Minibinder variants against the putative thiol:disulfide interchange protein DsbE

The target was a putative thiol:disulfide interchange protein, DsbE, from Oceanospirillaceae. Its site consisted largely of loops, with a tryptophan and several other hydrophobic side chains lying among charged residues.

Target sequence: MPIFKPSSFSRFFIWPSLSLLTLALTPGYAQVFAQADSPIAPNAEITLPLVLEAAKTGQEMSLKDYEGHTLLVDFWASWCGPCRASFPWMNKMQAKYKDENFKVVAINLDVRPELAYAFLEQIPAEFDVLLDEKAELPDAYNVIGMPTSYLIDKEGRLRAQHIGFHDSKLDEYEAGIKALLAE

Starting sequence of the 73-residue minibinder: MDKVDRLVELLRKNGYAEIMDAEEFLTREDILRYVQYYFPNEDILDFLKKYLSDETAEEINDAHQAALEELRQ

Predicted starting complex, target first:
Amino acid sequence: MPIFKPSSFSRFFIWPSLSLLTLALTPGYAQVFAQADSPIAPNAEITLPLVLEAAKTGQEMSLKDYEGHTLLVDFWASWCGPCRASFPWMNKMQAKYKDENFKVVAINLDVRPELAYAFLEQIPAEFDVLLDEKAELPDAYNVIGMPTSYLIDKEGRLRAQHIGFHDSKLDEYEAGIKALLAE
Amino acid sequence: MDKVDRLVELLRKNGYAEIMDAEEFLTREDILRYVQYYFPNEDILDFLKKYLSDETAEEINDAHQAALEELRQ
């Protein structure tokens, strides 16, 4: 008389959950281009002055000077409302990944540098800011909106582009950073 | 007639700060930099209609296209 052995149906509920885990891992990797197909980021030879403190600049820097780092390159201007929203997030990313060979570099496109200084006085950057008064670098990148940011890998290849800044996509933006850091 | 100047005049007349999500005290040169990198497309009509009547949006969109053509020369 087999009255009490219902242990077999508890094993059937475990197996379906493994299939869902494999599907959840796919969307995050769609946010970066494959390394083999990614072009070299343009215009490493362009040099731009580094902002040291409000109203001061220092040495000329090129994006080539950051070679070997995983880079988030952000194009911004003081008159760009959404650019104000991106700076706290970029400060957070710079701080979070500071020991993982990661750099944020923000390229300022103001025609008048004093506008950039006024912005930075209100919203300090915890990352490097380069002034591009002549807009040499955005033409080489074909910047088509503001803010626009790019992820560049350790070999200098363009791996992602983000046009605009959307609070709903912050986890996706960070996932792209993490993916490149893991390479 | 400078086509860029016409675009700037139309933007100023129609409240460019709200349209461009920008500061109210921009010079012509600041607005030009904005046109180059915030309004990159030749056809911005649907964007302009969020803020403006269809007739005014069409006028500014036409001026925008003409200004971009002038800047490419």

All structures and binding effects described here were computed, and none was measured in an experiment. Each trial made one mutation in the working design, the best binder up to that point, and was judged against it.

The first trial put lysine in place of Arg33, in the binder's third helix. The arginine had hydrogen-bonded to the target's backbone at Leu109 and Glu133 and rested against its Trp79, Val111 and Ala135. Modelled with the target, the variant seemed a weaker binder and was set aside. It could not be placed reliably, but lysine's single amino group probably could not bridge the backbone sites as arginine's broad guanidinium group had.

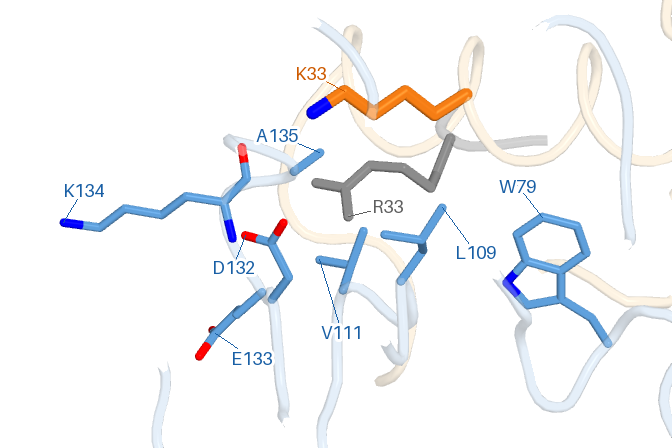
Lysine (orange) in place of Arg33 (gray), overlaid on the earlier design's pose, with target residues including Trp79, Leu109 and Glu133 in blue. Throughout, dashed lines are the polar contacts of just the one model drawn; the text counts only contacts that most of the models share.

The second trial put methionine in place of Tyr34, which lay in the same helix against the target's Trp79. Predicted binding went up, and Met34 joined the working design. The methionine touched the same tryptophan, so the contacts alone did not explain the gain; a flexible side chain may have fitted the indole ring more closely.

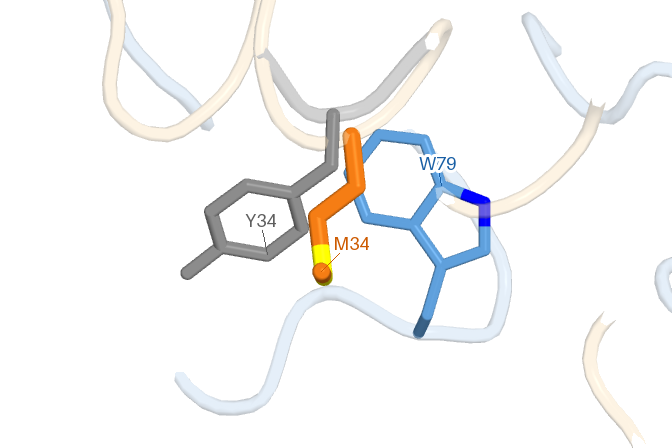
Methionine in place of Tyr34, beside the target's Trp79.

Next came asparagine in place of Tyr37, also in the third helix. The tyrosine had contacted the target's Leu109, Ala135, Pro138, Val143 and Met146, with hydrogen bonds to Asp139 and, backbone to backbone, Gly145. Computed target engagement was greatly reduced, and tyrosine stayed. No dependable pose emerged, but a short polar amide was presumably unable to fill this mostly hydrophobic pocket.

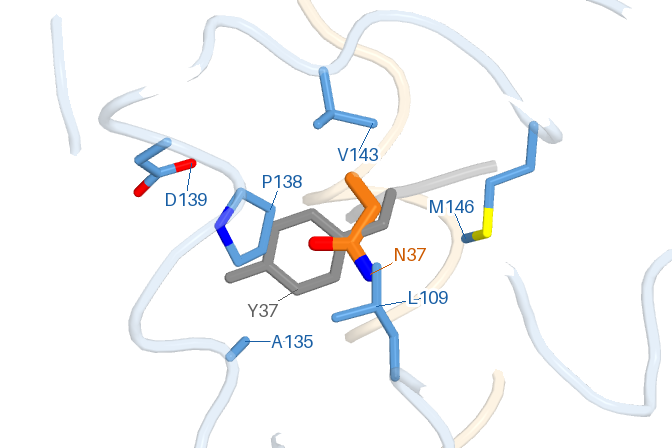
Asparagine in place of Tyr37, with the target's Leu109, Ala135, Pro138, Asp139, Val143 and Met146.

The fourth trial put leucine in place of Asp30, a third-helix residue that formed a salt bridge with the target's Arg112. The modelled variant appeared to be a much weaker binder and was dropped. Its position on the target was uncertain. Leucine resembles aspartate in shape but is uncharged, which pointed to the missing salt bridge as the cause.

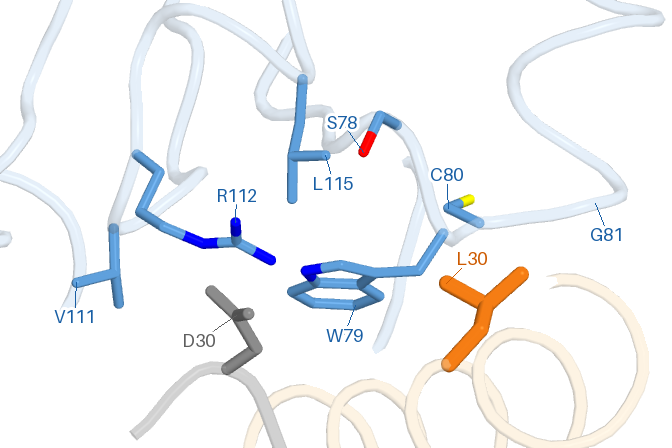
Leucine in place of Asp30, overlaid on the earlier design's pose, near the target's Trp79, Val111 and Arg112.

The fifth trial put serine in place of Tyr38, a loop residue lying against the target's Trp79, Cys80, Pro82 and Met146. Predicted binding rose sharply, and Ser38 was carried forward. Serine still reached Trp79 and Met146. The binder's Phe39 gained a backbone-to-backbone hydrogen bond with the target's Ile144, while the binder's Arg33 lost contact with Trp79. Removing the bulky ring may have let the loop settle against the target's backbone.

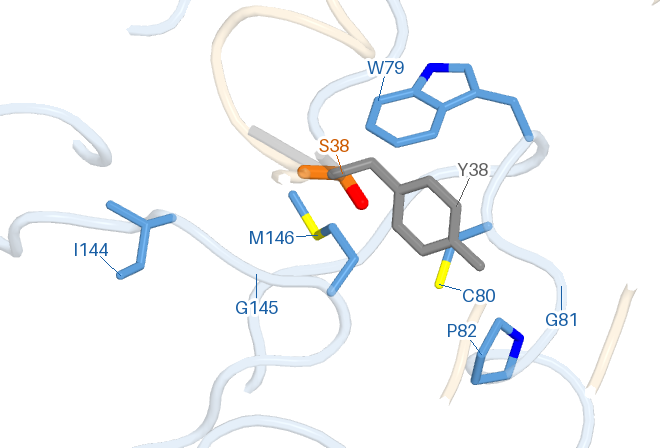
Serine in place of Tyr38, with target residues including Trp79, Pro82, Ile144 and Met146.

Methionine was then tried in place of Thr27, a loop residue that only grazed the target's Arg112. Modelled engagement fell far below that of the working design, which kept its threonine. Methionine did lie against Arg112, but the binder's Tyr16 lost its hydrogen bond to the target's Trp79, and the binder's Met20 parted from the target's Gly81 and Arg84. Accommodating the longer side chain apparently disturbed more useful contacts elsewhere.

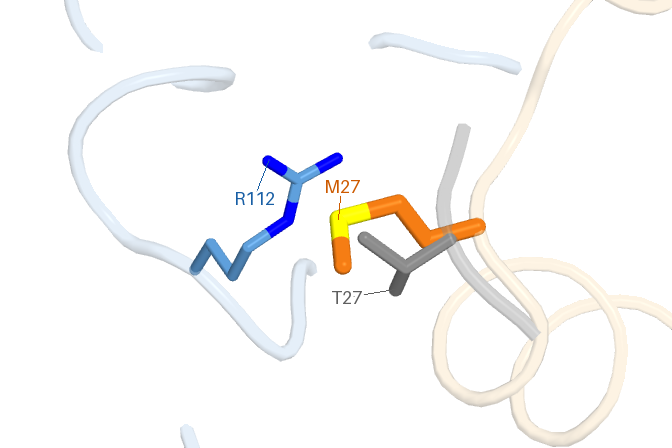
Methionine in place of Thr27, beside the target's Arg112.

The seventh trial put phenylalanine in place of Tyr16, which hydrogen-bonded from the second helix to the backbone of the target's Trp79. The variant was predicted to be a weaker binder and was not kept. Phenylalanine made no stable target contact. The binder's Met20 and Ser38 lost touch with the target's Arg84 and Met146, respectively, although the binder's Glu23 gained a hydrogen bond to the target's Gln122. The tyrosine hydroxyl had probably helped anchor this helix.

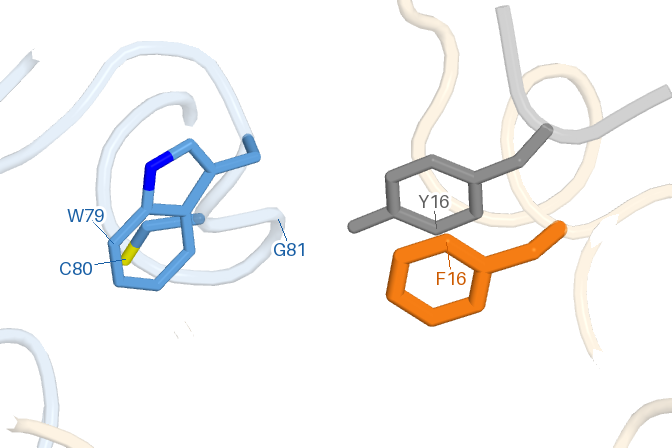
Phenylalanine in place of Tyr16, with the target's Trp79, Cys80 and Gly81.

The eighth trial put arginine in place of Phe39, a loop residue that touched the target's Ile144 and shared a backbone hydrogen bond with it. Computed binding increased, and Arg39 entered the working design. Arginine lay against the target's Gly145 and Ile163. The backbone bond from the binder's Tyr37 moved from the target's Gly145 to Met146, which the binder's Ser38 no longer touched. The binder's Asp43 met Gly145 and exchanged a hydrogen bond with the target's His166 for one to the Met146 backbone. The gain may have come from this wider rearrangement.

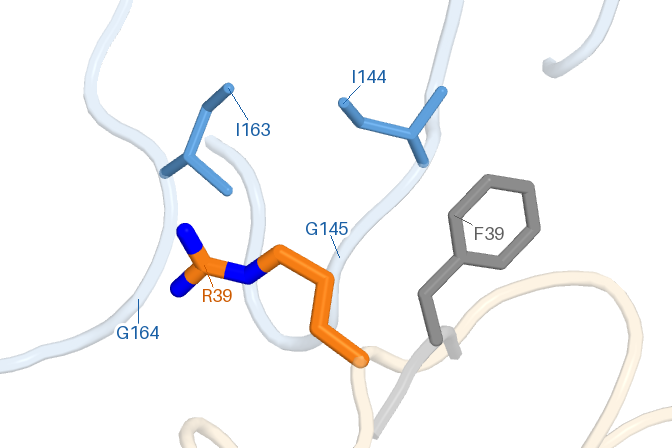
Arginine in place of Phe39, with the target's Ile144, Gly145, Ile163 and Gly164.

Glutamate in place of Arg33 followed. The arginine still bonded to the target's backbone at Leu109 and Glu133 and touched its Val111. Predicted engagement was reduced, so arginine remained. Glutamate hydrogen-bonded to the target's Trp79 and contacted Leu109 and Val111, but sat near the like charge of Asp110. That repulsion, and a carboxylate's inability to donate hydrogen bonds to backbone carbonyls, likely outweighed the new contacts.

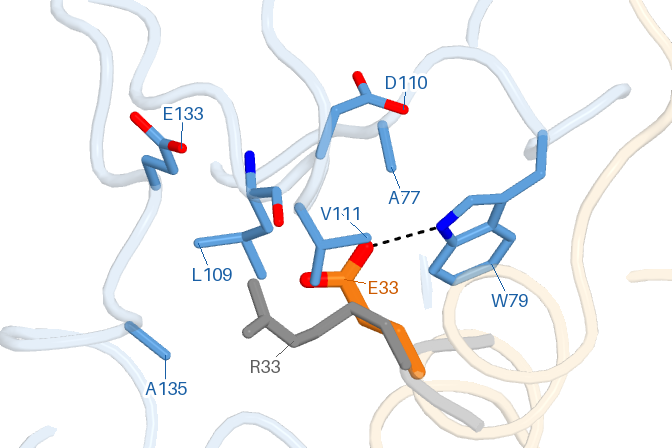
Glutamate in place of Arg33, with target residues including Trp79, Leu109, Asp110 and Val111.

The tenth trial put glycine in place of Asp21, a loop residue resting on the target's Gln122. In the modelled complex the variant seemed about as good a binder, and the working design was unchanged. Glycine hydrogen-bonded to Gln122 through its backbone, suggesting that the aspartate side chain was dispensable.

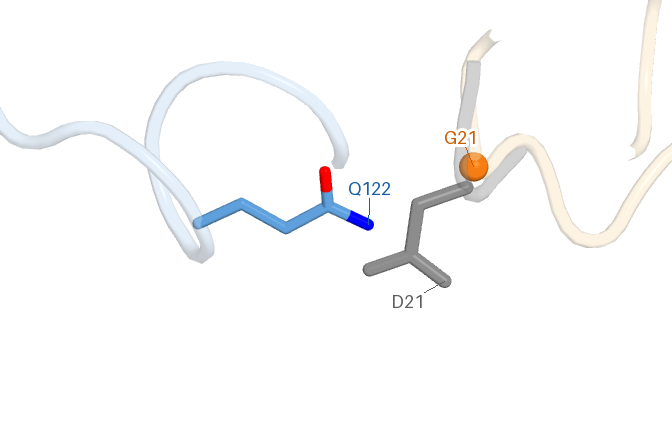
Glycine in place of Asp21, beside the target's Gln122.

The eleventh trial put lysine in place of Asp30, which now touched the target's Val111 as well as pairing with its Arg112. Predicted binding dropped steeply, and aspartate was retained. No trustworthy pose was obtained, though a positive charge would be expected to repel Arg112. Together with the leucine result, this implied that the position needed its negative charge.

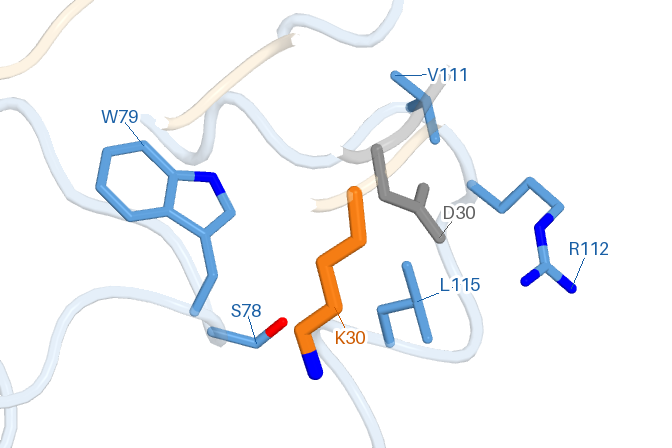
Lysine in place of Asp30, with target residues including Val111, Arg112 and Leu115.

The twelfth trial put alanine in place of Arg33, the partner of the target's Leu109, Val111 and Glu133. Computed engagement was much poorer, and the mutation was discarded. Alanine only brushed the target's Trp79 and Val111. The binder's Tyr37 also lost its backbone bond to the target's Met146, and contacts gained by the binder's Ser38, Arg39 and Asp43 evidently did not compensate. As with lysine and glutamate, the result suggested a need for both arginine's reach and its hydrogen-bond donors.

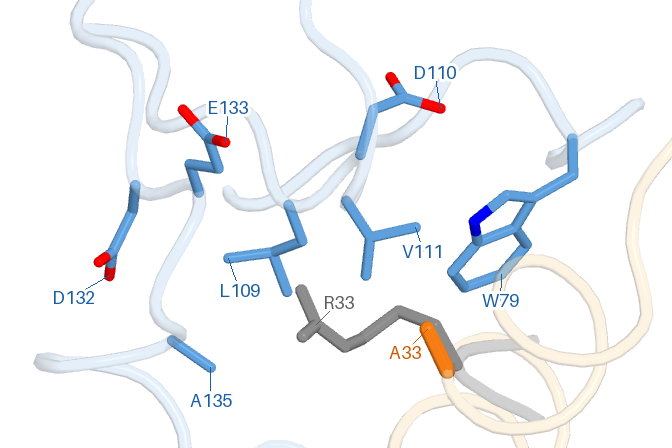
Alanine in place of Arg33, with target residues including Trp79, Leu109, Val111 and Glu133.

Next was lysine in place of Gln36, a third-helix residue in marginal contact with the target's Asp139. The modelled variant appeared little different as a binder and was not adopted. Lysine formed a salt bridge with Asp139, and the binder's Tyr37 gained a backbone bond to the target's Gly145, while the binder's Tyr16 lost its packing against the target's Trp79. These changes may have cancelled out, or the new charge pair may have been worth little in competition with water.

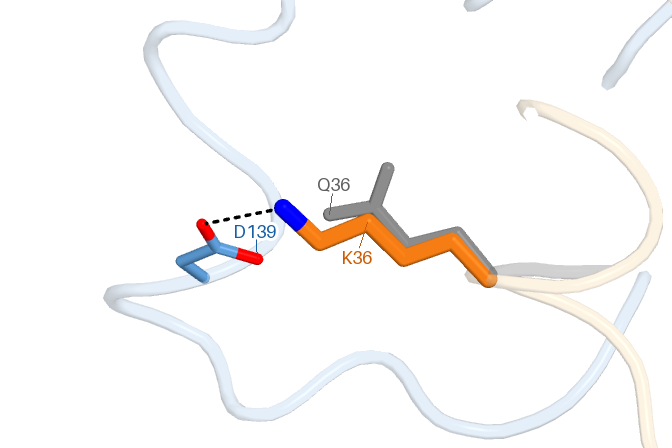
Lysine in place of Gln36, beside the target's Asp139.

The fourteenth trial put lysine in place of Asp21, the loop residue against the target's Gln122. Predicted binding stayed roughly level, and aspartate was left in place. Lysine touched Gln122 and bonded to it through its own backbone, but also approached the like charge of the target's Arg84. Since aspartate, glycine and lysine fared alike, this side chain seemed to matter little.

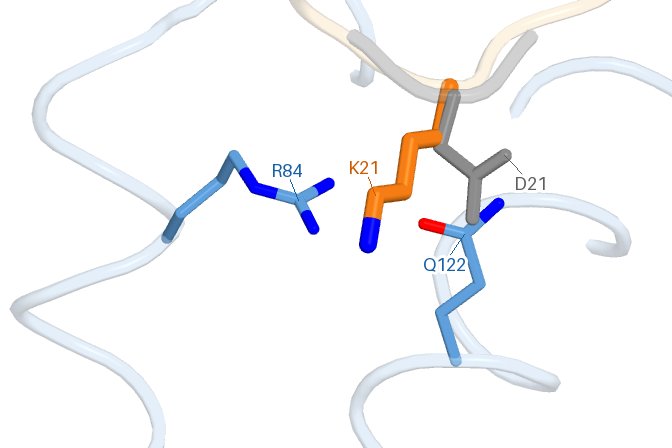
Lysine in place of Asp21, with the target's Arg84 and Gln122.

The fifteenth trial put valine in place of Ser38, which by then leaned only on the target's Trp79. Modelled engagement was lower, and serine stayed. Valine added contacts with the target's Gly145 and Met146, but the backbone bond of the binder's Tyr37 shifted from Met146 back to Gly145, and the binder's Arg39 left the target's Gly145 and Ile163. Like tyrosine, branched valine may have been too bulky for the loop's most favorable arrangement.

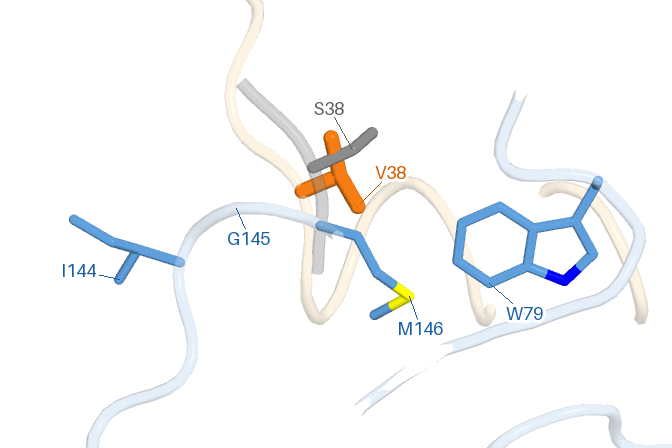
Valine in place of Ser38, with the target's Trp79, Ile144, Gly145 and Met146.

The sixteenth trial put glutamate in place of Phe25, a loop residue whose backbone hydrogen-bonded to the target's Arg112. The variant was predicted to be a stronger binder and became the working design. Glutamate itself scarcely reached Arg112, but the binder's Glu24 and Leu26 settled against the target's Leu115 and Trp79, respectively, while the binder's Tyr16 lost its packing on Trp79. The benefit was probably indirect, through a repositioned loop, perhaps helped by extra negative charge near Arg112.

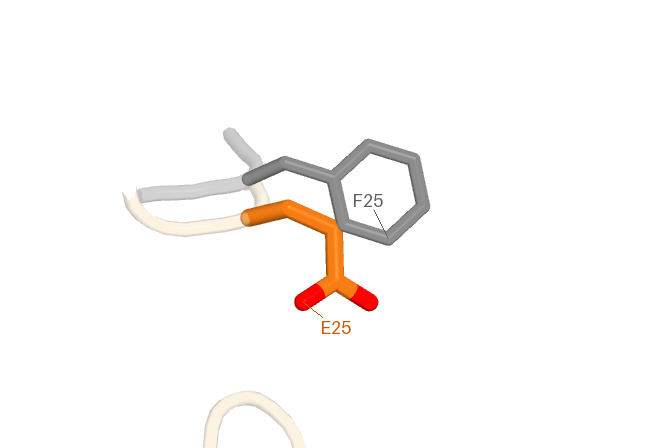
Glutamate in place of Phe25, with no target residue near enough to be drawn.

This variant, combining Glu25, Met34, Ser38 and Arg39, was the best overall. It was predicted to bind far better than the starting design, and its interface was modelled with confidence.

Final sequence: MDKVDRLVELLRKNGYAEIMDAEEELTREDILRMVQYSRPNEDILDFLKKYLSDETAEEINDAHQAALEELRQ

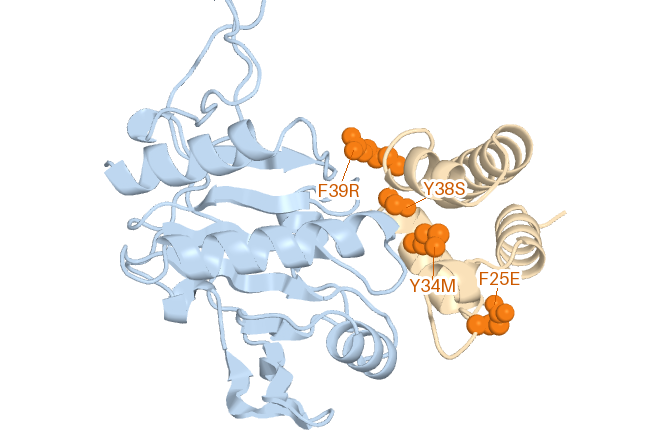
The whole final complex, with the target pale blue, the binder pale orange and the side chains that differ from the start as orange spheres.

The predictions favored a binder built around its third helix: aspartate at position 30 to pair with the target's Arg112, arginine at 33 to bond to the target's backbone at Leu109 and Glu133, and tyrosine at 37 to fill the hydrophobic pocket and reach the target's Asp139. Around the target's Trp79, they preferred a tyrosine with its hydroxyl at binder position 16, flexible methionine at 34 and small serine at 38. Arginine at 39 and glutamate at 25 were each favored over phenylalanine, while positions 21 and 36 tolerated the mutations tried. The predictions argued against removing or reversing the charge at 30, replacing the arginine at 33, shrinking the side chain at 37, or adding bulk at 27 or 38, even where that bulk made new contacts.